# Reshaping a helical minibinder against a DUF177 protein

We start with a 74-residue minibinder, built from two long helices, lying across its target, a bacterial DUF177 domain-containing protein.

Target sequence: MSRDFSLVFLPTQLAEGSNRFEIEADIDELDLAEYTFSVPLRCEIVLERTGDRIDVHLDLETSLKLSCSRCGESMRQDICASADVTFLPEVKNKEDADEQDATDLEFYSEVLDLRDIVRDMFLLALPIAPLCSEDCRGLCPSCGANLNRENCKCNIQGNPSTFEKLRRLVDE

Starting binder: SRKEEILRLIEKMERELIKEYKKEKKKIRKLFIKARREGKSAKDLRRYLRKVYENYMKVYSELEKLYQEIKRLQ

The predicted pose of the binder on its target:
């Protein structure tokens, strides 16, 4: 009931000019429960109304618990994303919208529903190479030591199985 | 040296992988926009994006593992 309107706006609730909202998104409503959020998914939303045209600026901020791609340690990964979307009334402007593919353009009738947009923005912001530090030294391949926390005394030659195959390719 | 040349090649592959992922995201973003304009569900697109993300992340992780292993060779 009241939760269903956190990212859903009634056009009658928007004044002419600037309208600003800060909302903590419901992770379950967005089908994002598979991710481990260290802080709530915060949405800053600016809706600029000019007659029936509504220009929306969205900013997302959160932190996820991810694994470092080098050392495998659990880490906090900050996620930030921004998008601009223009909403026009569905009845009047459908034909004009098809002529302008360069800008994100949406249509509304009874509500402006930002839930799918916010979900998509989050998914598209996920990094493939999360690192706990740019200088992360990773793990020792021989003993598994985290080289960021200790110096291992393992021989320069690590585990020979994978390395042996690769060495043959390098030495050609 | 050959070791340094191979390390630079892996770094190049990592950069190209990130570049390819950005291209794929751009294509998927356009499909999200189209689905919303047409009032269609984007559930399958989100599943696909999640799969793409996981696959790219896995490949990147394997390249980093290889980089570190080669870096420690004599």
């Amino acid at each position: 009931m009241s939760r269903d309107f956190s990212l859903v706006f009634l056009p009658t609730q928007l004044a002419e000019g600037s309208n600003r909202f800060e909302i903590e998104a419901d992770i379950d409503e967005l089908d994002l429960a598979e991710y481990t959020f260290s802080v709530p998914l915060r949405c800053e939303i600016v809706l600029e109304r000019t007659g029936d045209r509504i220009d929306v600026h969205l900013d997302l901020e959160t932190s996820l618990k991810l694994s470092c791609s080098r050392c495998g340690e659990s880490m906090r990964q900050d996620i930030c994303a921004s998008a601009d979307v223009t909403f026009l009334p569905e009845v009047k402007n459908k034909e004009d919208a098809d002529e302008q593919d360069a800008t994100d353009l949406e249509f509304y009738s009874e509500v402006l529903d930002l839930r799918d947009i916010v979900r998509d923005m989050f998914l598209l912001a996920l990094p493939i190479a999360p690192l706990c530090s740019e200088d992360c030294r990773g793990l020792c391949p021989s003993c598994g030591a985290n080289l960021n926390r200790e110096n291992c005394k393992c021989n320069i030659q690590g585990n020979p199985s994978t390395f042996e195959k690769l060495r043959r390719l390098v030495d050609e | 040296s050959r070791k340094e040349e191979i390390l630079r090649l892996i770094e190049k592959m990592e950069r190209e992988l990130i570049k390819e992922y950005k291209k794929e995201k751009k294509k998927i973003r356009k499909l999200f926009i189209k689905a919303r304009r047409e009032g269609k569900s984007a559930k399958d697109l989100r599943r696909y994006l999640r799969k793409v993300y996981e696959n790219y992340m896995k490949v990147y992780s394997e390249l980093e593992k290889l980089y570190q292993e080669i870096k420690r060779l004599q």

All the structures and outcomes we discuss come from computation, not from experiment.

In the middle of the interface, the binder's Y21, L49, Y53 and M57 cover a hydrophobic stretch of the target that includes L123, L124 and I128. On one side, the binder's R36 and R46 form salt bridges with the target's D120. On the other, the end of helix 2 reaches the target's P141 and L166.

Each new design carries one swap and is compared with the working design, our best up to that point.

## 1. R72F

Replacing R72, near the end of helix 2, with phenylalanine gives a far better predicted binder. The arginine rests only against the target's P141. The ring keeps that contact and adds L147 and I156, while its backbone hydrogen-bonds to that of I156. The binder's Q68 also gains a hydrogen bond to the backbone of target L139. These nonpolar surroundings probably suit a ring better than a charge. This becomes the working design.

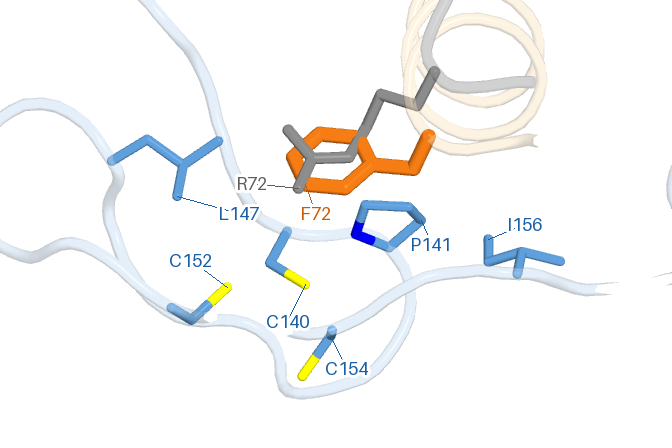
R72F beside target P141, L147 and I156, with the old side chain in gray, the new one in orange and target residues in blue. Throughout, dashed lines are the polar contacts of just the one model drawn; the text follows the consensus of the predictions, so the two can differ.

## 2. R29E

With R29E in helix 1, we get a much poorer predicted binder. In the working design, R29 forms a salt bridge with the target's D104 and leans on L124. The glutamate variant cannot be placed reliably on the target, so we have no new contacts to read. Repulsion from D104 is a plausible cause. R29 stays.

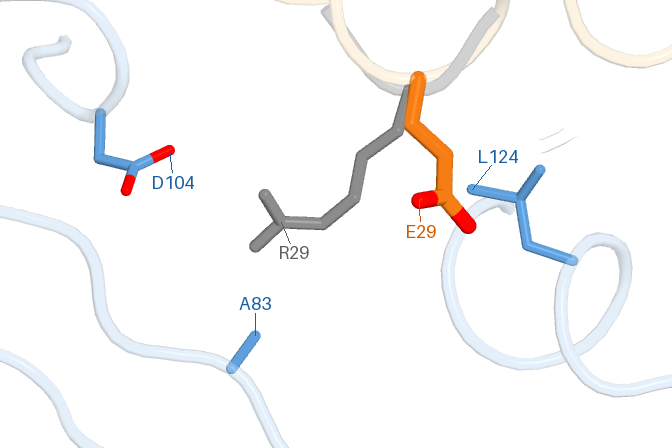
R29E near target D104 and L124, with the variant overlaid on the earlier pose.

## 3. E64Q

E64Q, in helix 2, makes a poorer predicted binder. The glutamate pairs with the target's R70. Glutamine still touches that arginine and hydrogen-bonds to it, but the salt bridge is gone, as is one between the binder's E69 and target K165. Since the two side chains are similar in shape, the charge seems to be what counts. We keep E64.

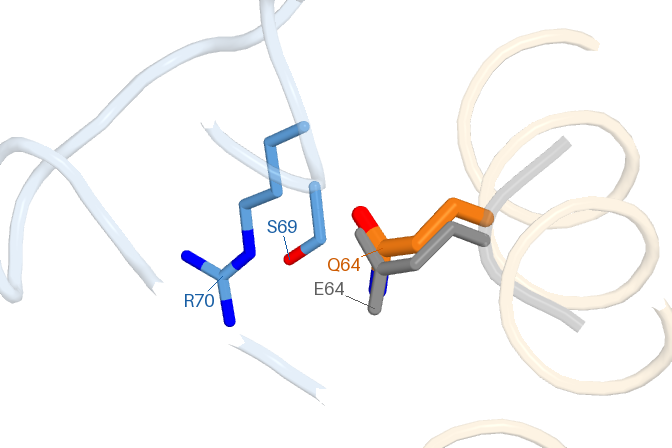
E64Q with target S69 and R70.

## 4. E69I

Further along helix 2, E69I yields a better predicted binder. The glutamate touches the target's P141, hydrogen-bonds to T162 and pairs with K165. Isoleucine gives up those polar links and only grazes P141, I156 and L166, while the binder's I6 gains contact with target V170. A nonpolar residue may fit these neighbors better, though such light contacts hardly explain the gain. I69 joins F72 in the working design.

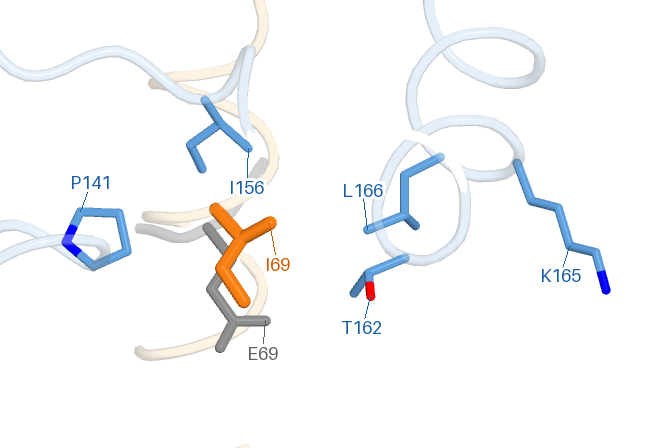
E69I among target P141, I156, T162, K165 and L166.

## 5. F32A

Trimming F32 in helix 1 to alanine leaves a far poorer predicted binder. The ring lies against the target's D120 and L124, and without it no dependable binding arrangement emerges. A methyl group probably leaves too much empty space beside the target's helix. The swap is dropped.

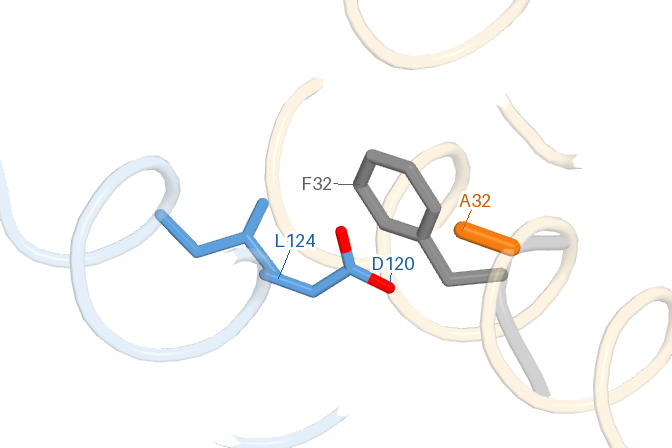
F32A near target D120 and L124, with the variant overlaid on the earlier pose.

## 6. R37M

The R37M design, changed late in helix 1, is a poorer predicted binder. R37 makes a salt bridge with the target's D101, lies against L105 and hydrogen-bonds to its backbone. Methionine merely brushes L105 and F107. It offers length but no charge or side-chain hydrogen-bond donor, which this acidic edge appears to favor. R37 remains.

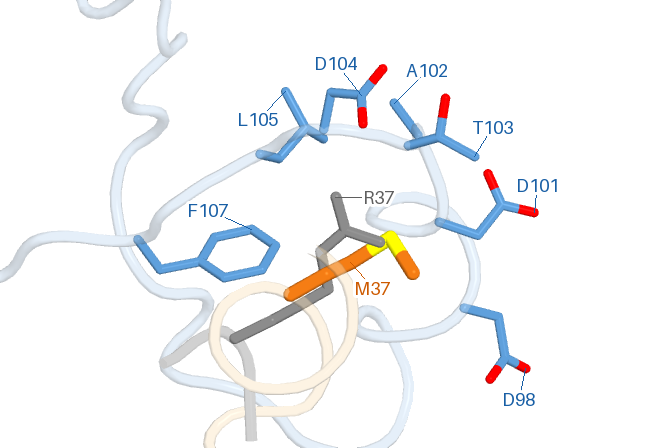
R37M beside target D101, L105 and F107.

## 7. R29H

Back at position 29, histidine gives a predicted binder about as good as the working design. It preserves the contact with target L124 but loses the salt bridge to D104. That bridge therefore looks dispensable, and the trouble with glutamate more likely lies in adding a negative charge. With nothing gained, we retain arginine.

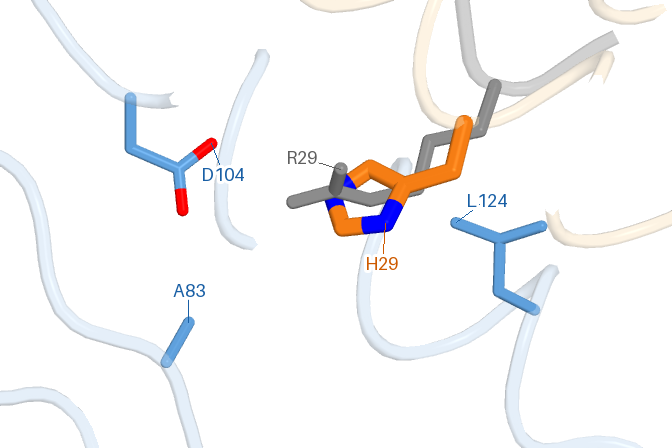
R29H with target D104 and L124.

## 8. I69V

Shortening I69 to valine leaves predicted binding essentially unchanged. Isoleucine lightly touches the target's P141, I156 and L166, and valine still grazes P141 and I156. Either branched, nonpolar side chain seems to serve at this spot in helix 2. The working design keeps I69.

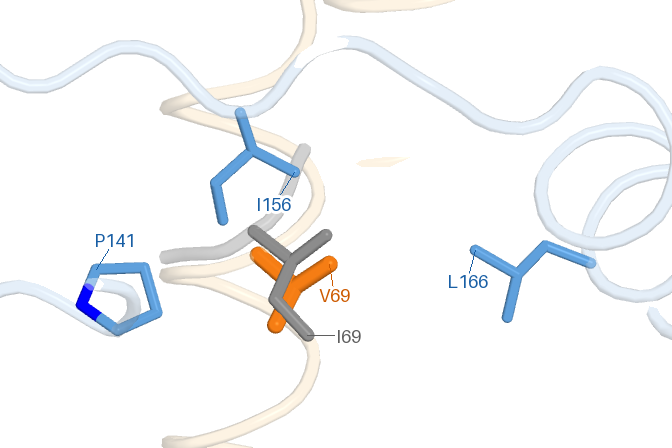
I69V near target P141, I156 and L166.

## 9. I70A

Next door, I70A is neither a better nor a poorer predicted binder. Isoleucine contacts the target's V170, whereas alanine just skims L166. Helix 1 rearranges its contacts too: I6 shifts from target V170 to L166, I10 takes up V170, and E5 pairs with target R167. These changes may compensate for the smaller side chain. I70 stays.

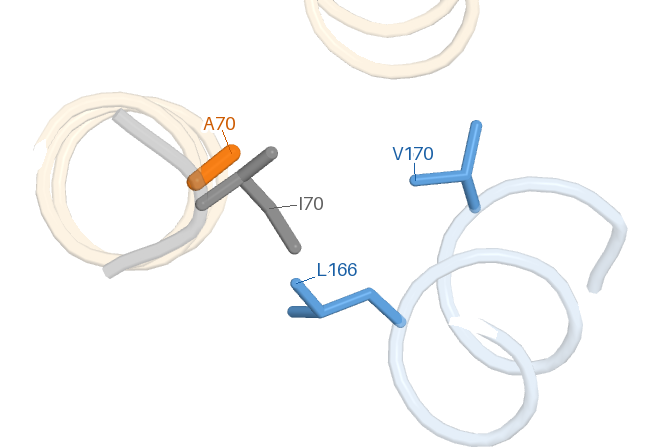
I70A with target L166 and V170.

## 10. R46K

R46K, early in helix 2, produces a much poorer predicted binder. Arginine lies along the target's R119 and L123 and forms a salt bridge with D120, despite the like charge of R119. The lysine variant has no trustworthy placement on the target. Positive charge alone appears insufficient, perhaps because arginine's flat guanidinium group can stack and donate hydrogen bonds in ways lysine cannot. We keep R46.

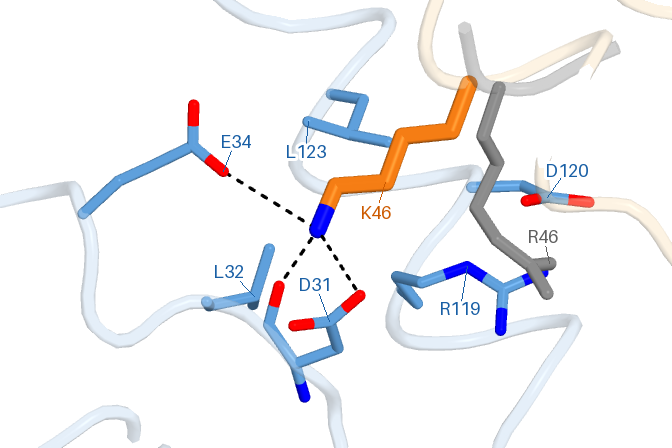
R46K near target R119, D120 and L123.

## 11. I28E

Putting glutamate in place of I28 in helix 1 results in a far poorer predicted binder. Isoleucine has only a glancing contact with the target's L124, yet the variant finds no convincing way to dock. That contact alone does not explain the loss. A negative charge may be costly beside L124 and the acidic D120, or may disturb the binder's own packing. I28 is retained.

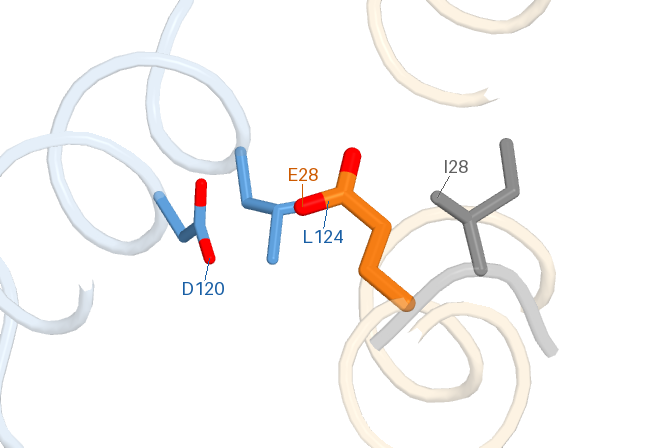
I28E near target D120 and L124, with the variant overlaid on the earlier pose.

## 12. I70L

Leucine at position 70 makes for a poorer predicted binder. The side chain's contact moves from target V170 to L166, and the binder's Q68 and Q74 lose their packing against target P141 and N155. Alanine is tolerated here, so a lack of hydrophobic bulk is an unlikely explanation. Leucine's shape may instead nudge the end of helix 2 out of place. We stay with isoleucine.

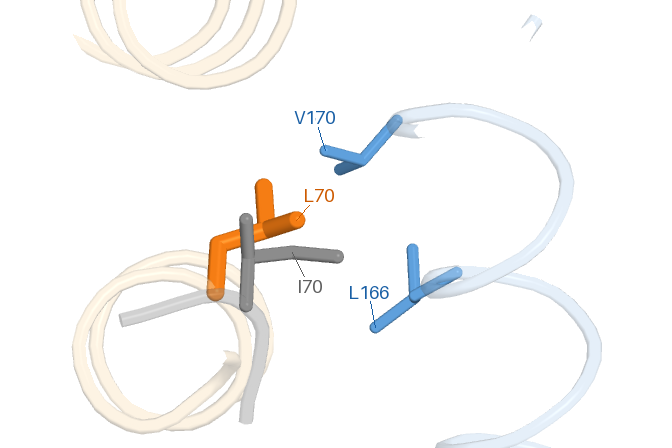
I70L with target L166 and V170.

## 13. F32L

Returning to position 32, we find that F32L is a better predicted binder. Leucine stays against the target's D120 but loses the ring's contact with L124. Elsewhere, the binder's R36 and R46 both reach target D116, and Y21 hydrogen-bonds to the backbone of target L126. Leucine may fill space that alanine leaves empty while letting the helices settle closer than phenylalanine allows. The working design now carries L32, I69 and F72.

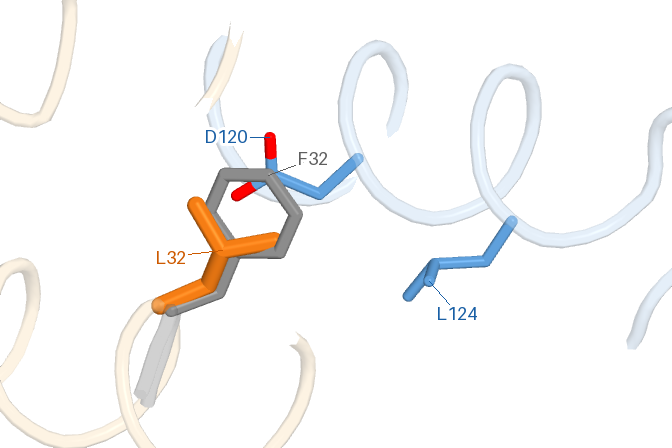
F32L with target D120 and L124.

## 14. R46L

The swap R46L gives a far poorer predicted binder. By now, R46 forms salt bridges with the target's D116 and D120 and lies along R119 and L123. Leucine manages only a faint touch on D120. Together with the lysine result, this suggests that the site needs arginine's combination of reach, charge and shape. R46 stays.

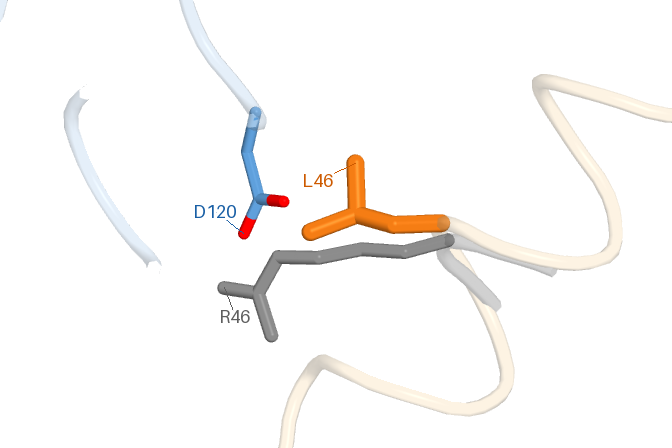
R46L near target D120, with the old binder overlaid on the new pose.

## 15. K34N

With K34N in helix 1, the design is a comparable predicted binder. Neither lysine nor asparagine holds a lasting contact with the target. Nearby, the binder's R37 gains a hydrogen bond to the backbone of target A102, while R36 loses its packing against target E106, with no evident net effect. The swap is not carried forward.

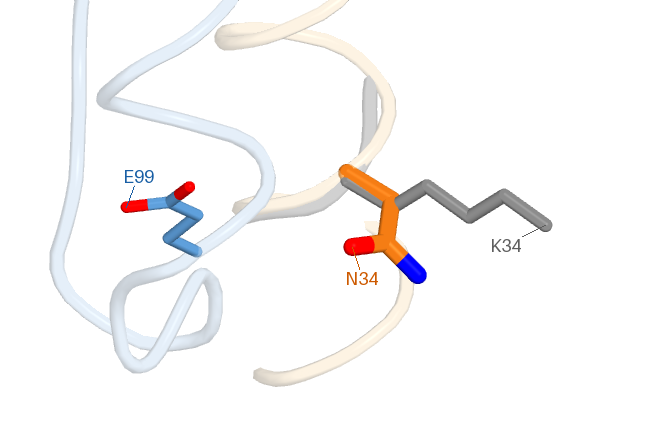
K34N with target E99.

## 16. K30Y

K30Y, one turn earlier in helix 1, makes little difference to predicted binding. The lysine has no persistent partner on the target, and the tyrosine finds none either. An aromatic ring presumably adds little without a surface to settle against. We keep K30.

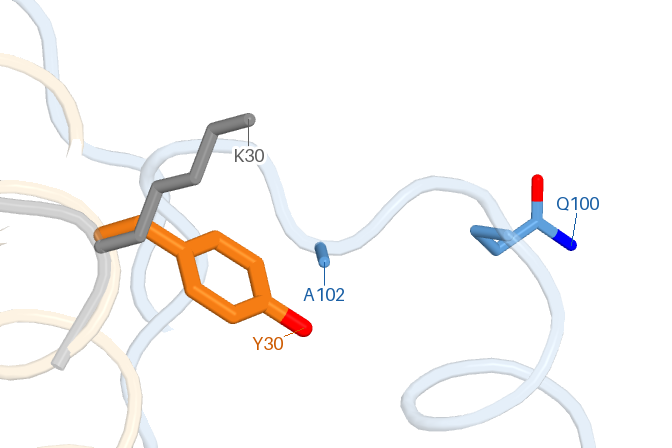
K30Y with target Q100 and A102.

## 17. Y53E

Exchanging Y53, in the middle of helix 2, for glutamate makes a much poorer predicted binder. Tyrosine nestles against the target's L126, P127 and I128 and hydrogen-bonds to the backbone of P127. Glutamate only skims L123 and L126. The binder's I18 also loses target I128, and Y21 loses its hydrogen bond to target L126. Trading a ring for a charge on this hydrophobic patch seems to loosen the surrounding interface as well. Y53 stays.

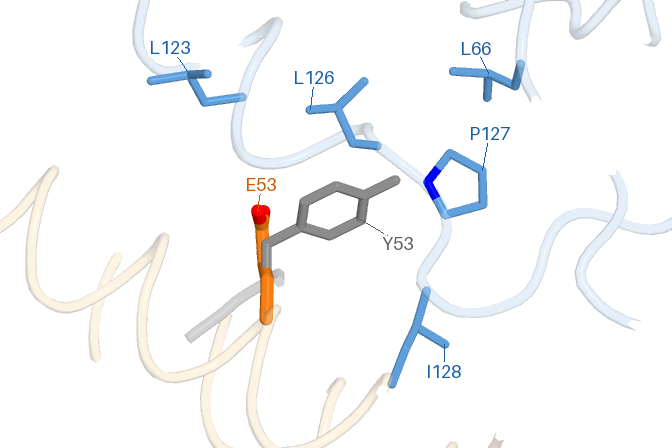
Y53E among target L123, L126, P127 and I128.

## What this target wants

The best design is design 13, which combines R72F, E69I and F32L. It is a far better predicted binder than the start, and its interface is modelled with confidence.

Final binder: SRKEEILRLIEKMERELIKEYKKEKKKIRKLLIKARREGKSAKDLRRYLRKVYENYMKVYSELEKLYQIIKFLQ

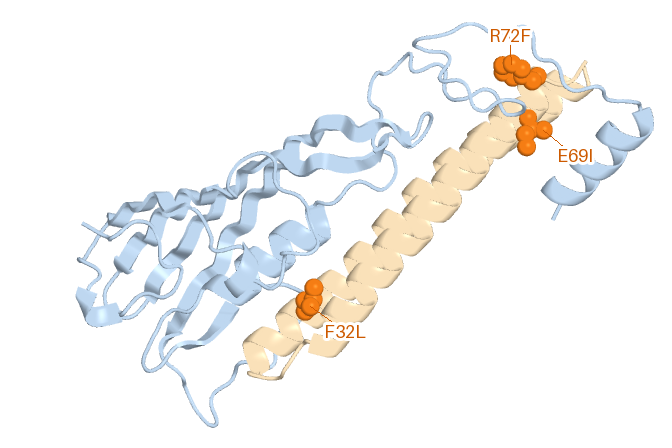
The final complex, with the target in pale blue, the binder in pale orange and the side chains that differ from the start as orange spheres.

The predictions favor nonpolar cover for the target's stretch from L123 to I128. The binder's Y53 anchors it with a ring and a hydrogen bond, surrounded by I18, Y21, L49, Y56 and M57, which are untested. At the end of helix 2, the favored choices are phenylalanine at 72, against target P141, L147 and I156, and isoleucine or valine at 69.

Around this core, the predictions favor matched charges: arginine specifically at 46 for target D116 and D120, arginine at 37 for the edge around target L105, and glutamate at 64 for target R70. Size matters at binder position 32, where leucine does better than phenylalanine and far better than alanine.

Binder positions 30 and 34 tolerate the swaps tried, as 29 does histidine and 70 does alanine. The predictions argue against leucine at 70, against removing the charges at 37 and 64, and most strongly against alanine at 32, lysine or leucine at 46, and glutamate at 28, 29 or 53.